# Shaping a minibinder for ATP synthase subunit delta

The target is ATP synthase subunit delta from Myxococcota, or possibly one domain of it: MIPGVIAKRYATALLELGSESGQLDTLVDEIGRAAETYEQSAELRTTFEDPLLTAQVKKTIMNDVSDRLGLGQTAKNTLGLLVDRRRIRALPAIAVRLRELADRKRGVVRAEVLTAMPLPEDYFERLQRELERVTGHRIALDRKLDTSLICGVVVRVGDTVYDGSLVARLKQMKESILPN

The starting design is a 93-residue minibinder: MSSEERIDEAIDIAMDFANAYRALDKNPSEETREEYERNKRLFIEKLKKLSVDELEELLEEFIEDALMYPEYEADRELIKIVAEILRAKKANQ

Folding the sequences together gives this model.
């Protein structure tokens, strides 16, 4: 499987369609939900890998899944195309790439936040606002729990990592120039 | 047939070969060996029909995939085959 090659081609086309229709955010959400459903269901994955099932049967199954997810016609057509080309296994990679392209188009920068333990929602709201103030970009936080951290918070923005160590974090926050 | 259609068809054949490579790696048998060799031959035959520019585009795409997904070892085999065909075509120009 060559997921990056397929994802680049499909995500670029979907970005263009969504941008032209003014429905890009909806399309990103729909493709993402379909990908999540596919990843979470071993039954679906096994079904689409079954060589005894015809493309028409597989498309009927995918249409039913799409209807249950409430997907619009562009997303449904895309899933049907992936079934016809036997590319459905690339759907998760397509969803990730489309979100990345859509975020770039909107000027949103994703920040990965690793914490040793759960933190209150208002902590993340304050962190987001500070990152937006410092960077000048809108920030989307991806929160991850990493129990291997002894304490502190690690924030990754692009290729820049903000270490949660007391001295390094204080210096980095005060002196930070966020790479674009 | 347009260049984009030729490349897209080559990607399908490359995907079939990459899947056969993984099947052989996971479950070595006479059957998986034969499928690997069949798909490799089909891939090489398709590549020989492509232009230098089309082969360069494929090579770039496979290199990017290998950098993004280093766990997919089939990418190295794909890159090697495309590079060899590309080298041979350039030598014949």
């Amino acid at each position: 499987m060559i997921p990056g090659v397929i994802a680049k081609r499909y995500a670029t086309a979907l970005l263009e369609l969504g941008s032209e229709s003014g429905q890009l955010d909806t399309l990103v959400d729909e493709i993402g939900r379909a990908a999540e459903t596919y990843e979470q269901s071993a039954e679906l994955r096994t079904t689409f890998e079954d060589p005894l099932l015809t493309a028409q049967v597989k498309k009927t199954i995918m249409n039913d899944v799409s209807d249950r997810l409430g997907l619009g016609q562009t997303a449904k057509n895309t899933l049907g195309l992936l079934v016809d080309r036997r590319r459905i296994r690339a759907l998760p990679a397509i969803a990730v790439r489309l979100r990345e392209l859509a975020d770039r188009k909107r000027g949103v920068v994703r920040a990965e936040v690793l914490t040793a333990m759960p933190l209150p929602e208002d902590y993340f709201e304050r962190l987001q606002r500070e990152l937006e103030r410092v960077t000048g970009h809108r920030i989307a936080l991806d929160r991850k729990l990493d129990t291997s951290l002894i304490c502190g918070v690690v924030v990754r923005v692009g290729d820049t990592v903000y270490d949660g160590s007391l001295v390094a974090r204080l210096k980095q926050m005060k002196e930070s120039i966020l790479p674009n | 047939m347009s260049s984009e259609e030729r490349i897209d068809e080559a990607i399908d054949i490359a995907m079939d070969f990459a899947n056969a490579y993984r099947a052989l790696d996971k479950n070595p048998s006479e059957e998986t060996r034969e499928e690997y060799e069949r798909n490799k031959r089909l891939f090489i035959e398709k590549l020989k029909k492509l232009s230098v520019d089309e082969l360069e585009e494929l090579l770039e795409e496979f290199i990017e995939d290998a950098l993004m997904y280093p766990e997919y070892e089939a990418d190295r085999e794909l890159i090697k085959i495309v590079a060899e065909i590309l080298r041979a075509k350039k030598a014949n120009q």

The site joins two parts of the target. Its N-terminus offers nonpolar Met1, Ile2, Pro3, Val5 and Ile6, followed by Lys8 and Arg9, while a neighbouring patch presents Arg85, Arg86, Arg87 and Arg89. The binder meets them with helix 1, helix 3 and the following loop. All structures and binding outcomes here are computer predictions, not measurements.

## The target's N-terminus and Arg89

D65I is predicted to bind worse than the starting design. Asp65, on binder helix 3, rests against target Ile2 and Val5 and hydrogen-bonds to the backbone of Gly4 and Val5. A carboxylate suits the exposed amides at the start of a helix, and isoleucine's inability to cap them probably explains the loss. Asp65 stays.

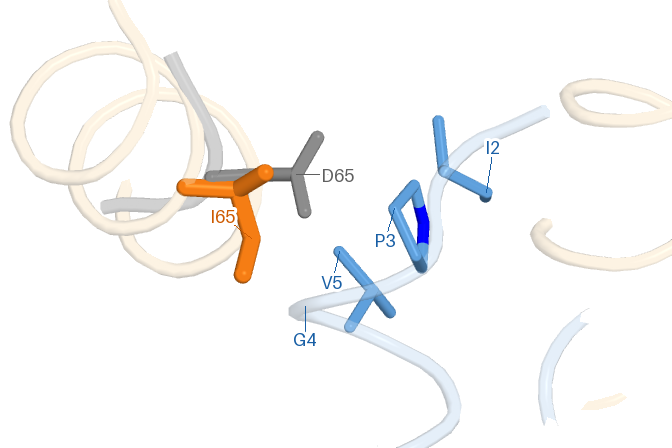
D65I is overlaid on the earlier pose beside target Ile2 through Val5, with the old side chain gray, the new one orange and target residues blue. In every panel, a dashed line is a polar contact in that particular model; the text goes by what most predictions agree on, which may be fewer bonds.

With R22E, predicted binding is better, and this becomes the best design so far. Arg22, on binder helix 1, puts a positive charge near target Arg89. Glutamate instead forms a salt bridge there and hydrogen-bonds to the backbone of target Met1, so the gain likely comes from turning repulsion into attraction. Elsewhere, binder Tyr72 gains contact with Met1, while binder Asp8 loses a hydrogen bond to target Arg87.

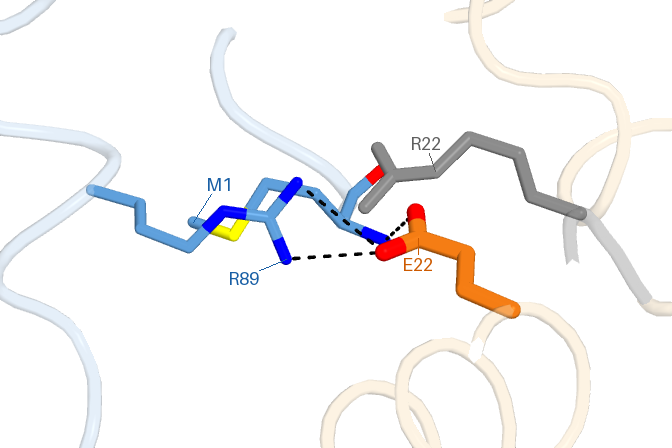
R22E is shown with target Met1 and Arg89.

E22F is expected to bind far worse than the best design so far. Phenylalanine can supply neither of glutamate's polar interactions, which may be the cause, though the binder cannot be placed reliably. Glu22 is kept.

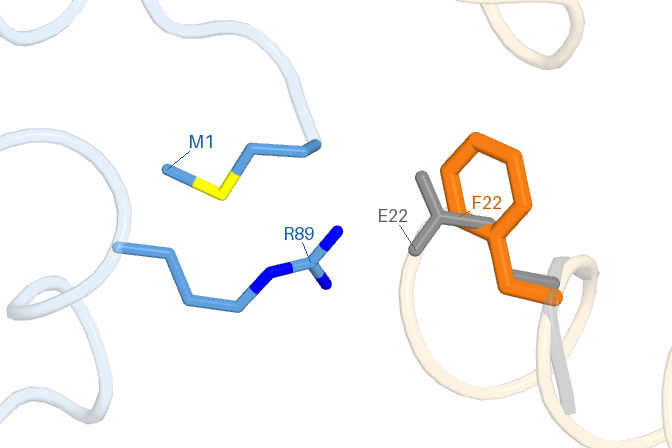
E22F is laid onto the earlier pose near target Met1 and Arg89.

Modelled binding is also far worse for A14E+D16N+Y72F, which has no dependable placement. In the binder, it charges position 14, which grazes nonpolar target Ile2, and neutralizes Asp16, the partner of target Arg86. It also strips the hydroxyl from loop residue Tyr72, which lies against target Met1 and Pro3. Any of these could contribute, and none is retained.

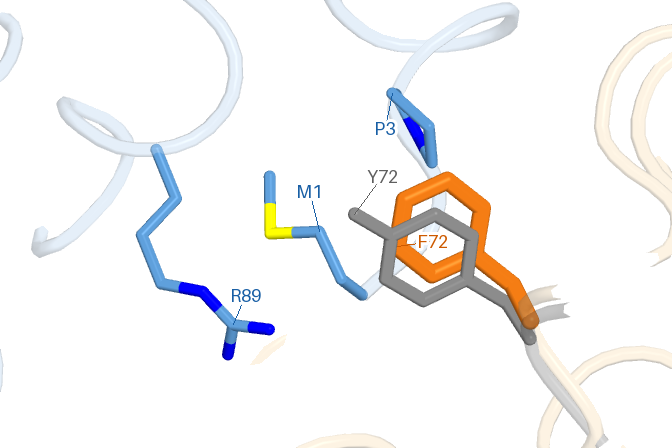
Y72F is superimposed on the earlier pose with target Met1, Pro3 and Arg89.

## Around target Val5 and Pro3

I11Y+E22M+Y69M gives much worse predicted binding and is dropped. Beforehand, Ile11 on binder helix 1 sits against target Val5 and Arg9, and the binder's loop residue Tyr69 covers target Pro3, Gly4 and Ala93. The new design docks differently: its Tyr11 meets target Arg85 and Arg87, its Met69 moves to target Arg86, and its Met22 has no lasting partner. These contacts apparently cannot replace the old ones.

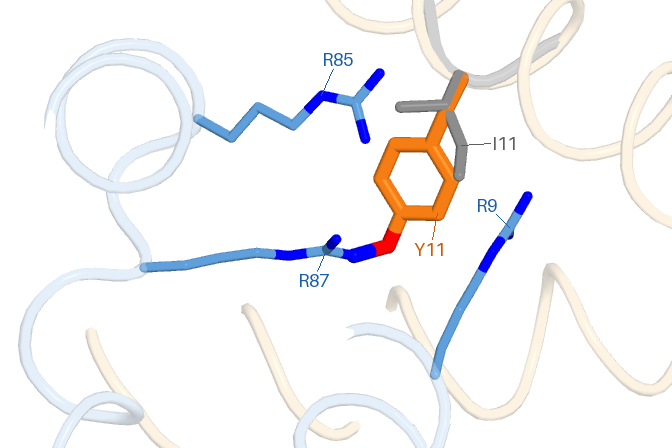
I11Y appears with target Arg9, Arg85 and Arg87, the old binder laid onto the new pose.

For N19F+E22L+Y69M, the prediction is again far worse. Binder Asn19 only brushes target Met1, Arg86 and Arg89, so phenylalanine brings a nonpolar ring to a largely charged edge. The binder also gives up Glu22's charge and Tyr69's ring. No trustworthy arrangement emerges, the effects cannot be separated, and the design is set aside.

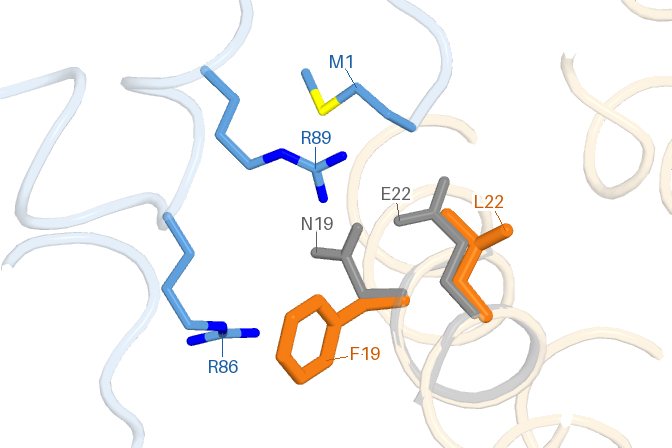
N19F+E22L is overlaid on the earlier pose by target Met1, Arg86 and Arg89.

F62W is predicted to bind much worse. Phe62, on binder helix 3, presses against target Val5. The new contacts are uncertain, but tryptophan is also aromatic, so its different shape is a plausible cause. Phe62 remains.

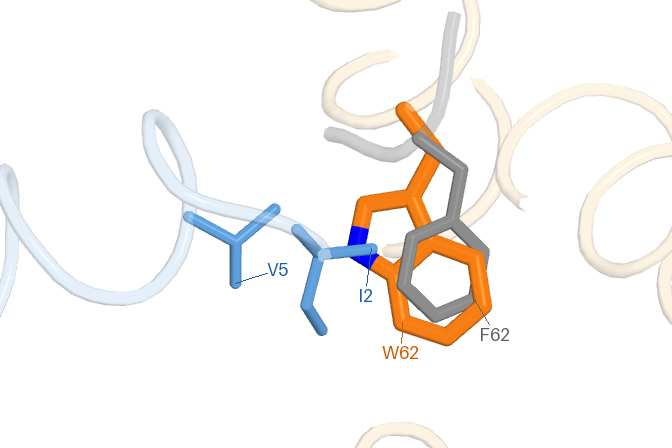
F62W is placed on the earlier pose beside target Ile2 and Val5.

On its own, I11Y makes computed binding far worse. Binder Ile11's place against target Val5 and Arg9 may not accommodate a long ring with a polar tip, although the new geometry is unresolved. This substitution could therefore account for the earlier I11Y+E22M+Y69M result, without clearing its companions. Ile11 stays.

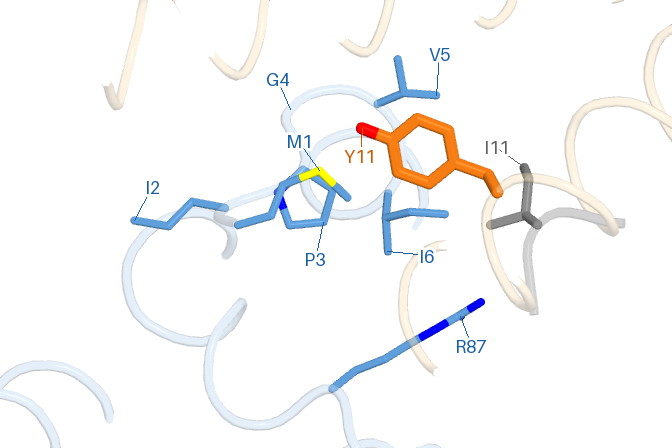
I11Y is shown with target Met1 through Ile6 and Arg87.

F62L+Y69E fares far worse in predicted binding and is discarded. Leucine replaces the binder's flat ring against target Val5, and glutamate puts a charge where tyrosine covers target Pro3, Gly4 and Ala93. Either could spoil nonpolar packing, but there is no reliable complex to inspect.

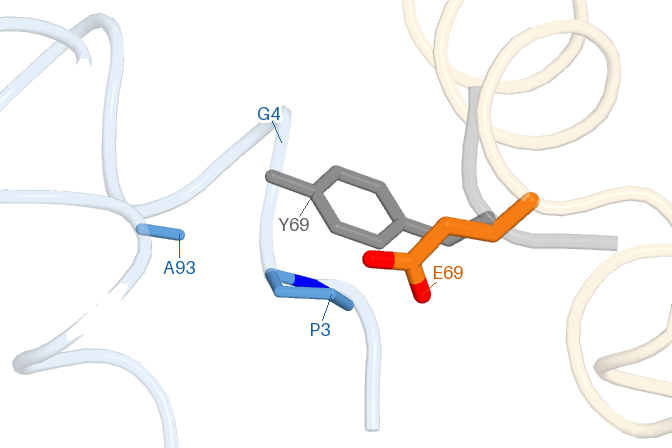
Y69E is laid onto the earlier pose with target Pro3, Gly4 and Ala93.

## The middle of binder helix 1

I11S+D12P is expected to bind far worse. Serine removes most of the binder side chain facing target Val5 and Arg9. Proline cannot make binder Asp12's salt bridges to target Arg85 and Arg87, and may distort the helix. The binder finds no convincing position, and neither substitution is kept.

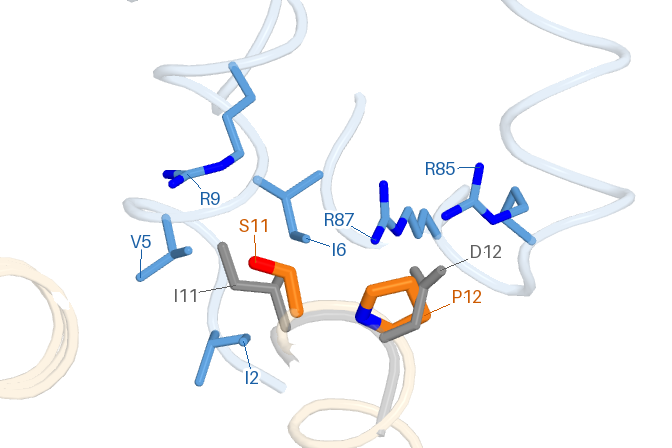
I11S+D12P is overlaid on the earlier pose near target Val5, Arg9, Arg85 and Arg87.

I11V+M15F is predicted to bind better and joins R22E in the best design so far. Binder Val11 preserves the contacts with target Val5 and Arg9. Binder Phe15 keeps methionine's contacts with target Ile2, Arg86 and Arg87 and also reaches Ile6, while binder Asp8 switches its salt bridge from target Arg85 to Arg9. The added nonpolar contact may help, but neither substitution is tested alone.

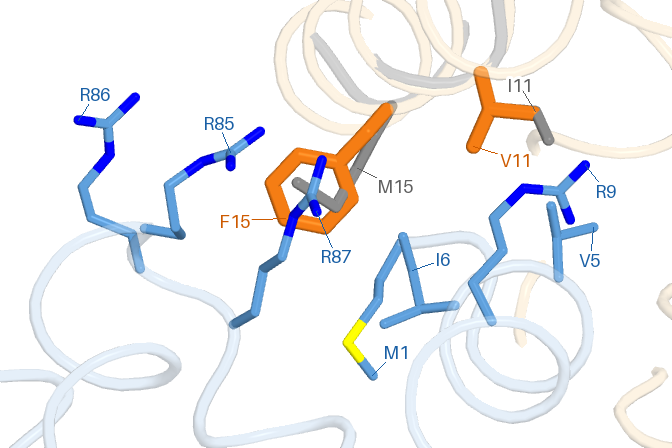
I11V+M15F appears with target Val5, Ile6, Arg9 and Arg87, the old binder laid onto the new pose.

Computed binding is much worse with A14V+R76P, so both are left behind. Valine adds bulk where binder Ala14 skims target Ile2. Arg76, on binder helix 4, has no persistent target contact, so proline might act by disturbing the fold. With the new placement uncertain, contacts do not settle the cause.

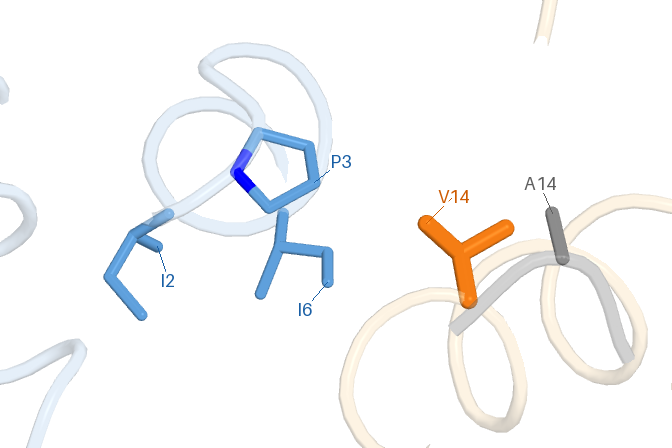
A14V is shown beside target Ile2, Pro3 and Ile6.

V11E+A14W+Y69V likewise has far worse predicted binding and is not kept. The binder gains a charge against target Val5 and a bulky ring near Ile2, and loses its ring over Pro3. Each could disrupt the fit, and no credible docking distinguishes them.

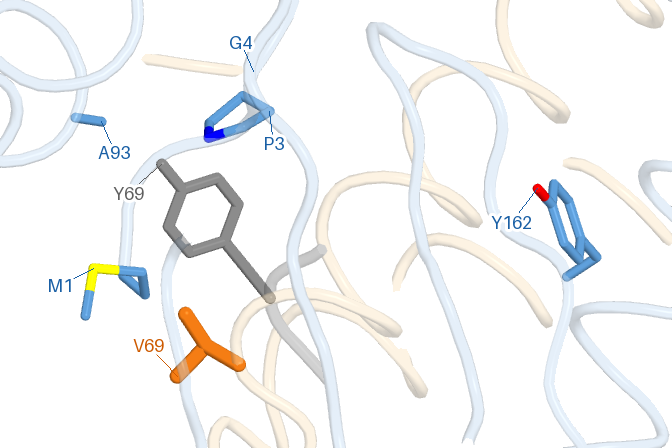
Y69V is drawn with target Pro3, Gly4, Ala93 and Tyr162.

With F15I+Y69M+I79W, expected binding is far worse, and the best design so far stands. The binder loses the Phe15 ring beside target Ile2 and Ile6 and the Tyr69 ring beside Pro3. Its Ile79, on helix 4, makes no regular target contact, so tryptophan might upset internal packing. The complex is too uncertain to assign blame.

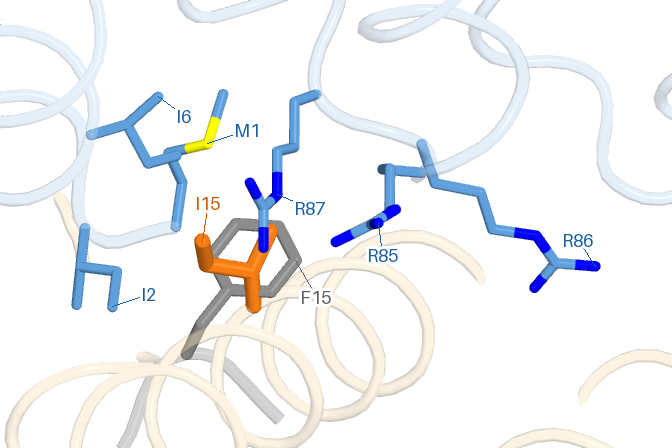
F15I is shown among target Ile2, Ile6, Arg86 and Arg87.

## Binder helix 3 and its neighbours

E60D+E61S+D65E is modelled to bind far worse and is rejected. Binder Glu60 only grazes target Lys174, so Asp60 has little to lose, and Glu65 retains aspartate's packing and backbone hydrogen bonds. Binder Ser61, however, gives up salt bridges to target Lys8 and Arg9 and merely brushes Val5. That loss is the likeliest cause, though it is not isolated.

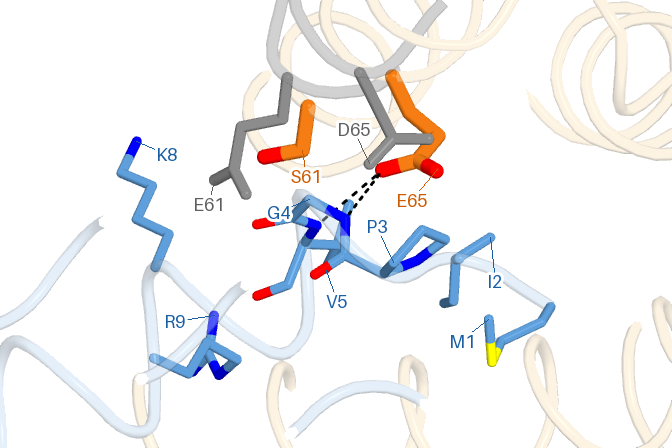
E61S+D65E is drawn with target Gly4, Val5, Lys8 and Arg9.

F15A+L59Y+K90Y gives better predicted binding and is carried forward. Binder Ala15 still touches target Ile2 and Ile6 but releases Arg86 and Arg87. Binder Asp16 gains salt bridges to target Arg85 and Arg87, while binder Asp12 loses its bridge to Arg85 and gains a backbone hydrogen bond to Arg87. Alanine may leave room for this rearrangement. On binder helices 3 and 4, Leu59's contact with target Ile177 and Lys90's faint one with target Leu178 disappear, and neither tyrosine engages the target consistently. The credit belongs to the combination.

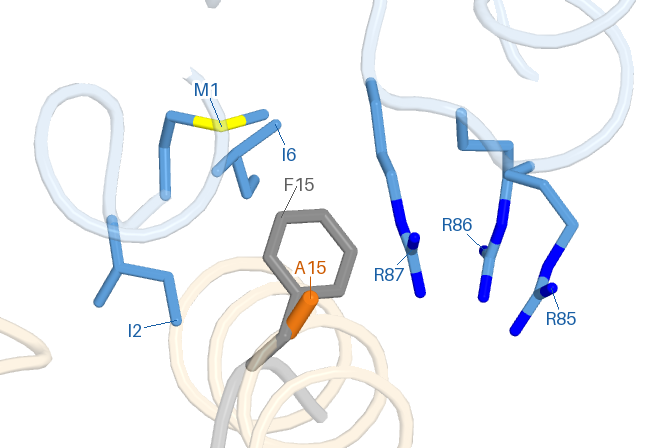
F15A is shown with target Ile2, Ile6 and Arg85 through Arg87.

## The whole interface

The best design overall carries I11V+F15A+R22E+L59Y+K90Y, with position 15 passing from methionine through phenylalanine to alanine. Its interface is confidently modelled, and it is predicted to bind far better than the start.

Its sequence is: MSSEERIDEAVDIAADFANAYEALDKNPSEETREEYERNKRLFIEKLKKLSVDELEELYEEFIEDALMYPEYEADRELIKIVAEILRAKYANQ

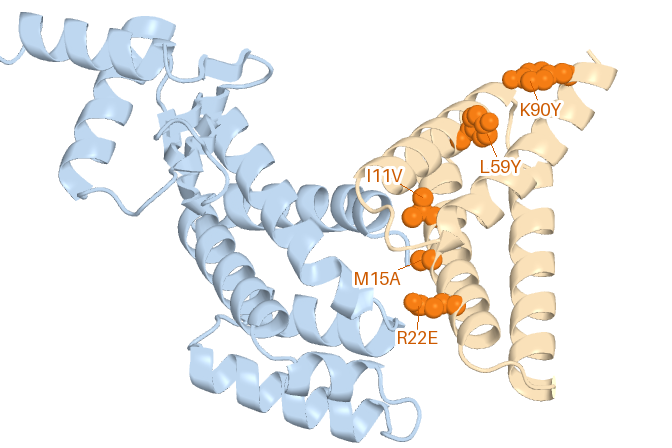
The final complex shows the target in pale blue, the binder in pale orange and side chains that differ from the start as orange spheres.

The predictions favor acidic side chains around a closely fitted nonpolar centre. Binder Asp8 and Glu61 pair with target Arg9, and Glu61 also with Lys8. Binder Asp12 and Asp16 engage target Arg87, with Asp16 also reaching Arg85. Single substitutions support binder Glu22 opposite target Arg89, and binder Asp65 at the backbone of target Gly4 and Val5.

In the centre, they favor valine or isoleucine at binder position 11 and phenylalanine at 62, both against target Val5. Binder Tyr69 and Tyr72 cover target Pro3, though neither is tested alone, and binder Leu78 meets target Ile2. Position 15 needs no great bulk, since both phenylalanine and alanine appear in improved designs.

They disfavor tyrosine at binder position 11, tryptophan at 62, arginine at 22 and nonpolar replacements for the acids at 22 and 65. More tentatively, the combined substitutions argue against losing binder Glu61 or Tyr69, enlarging Ala14, or putting proline in the binder's helices.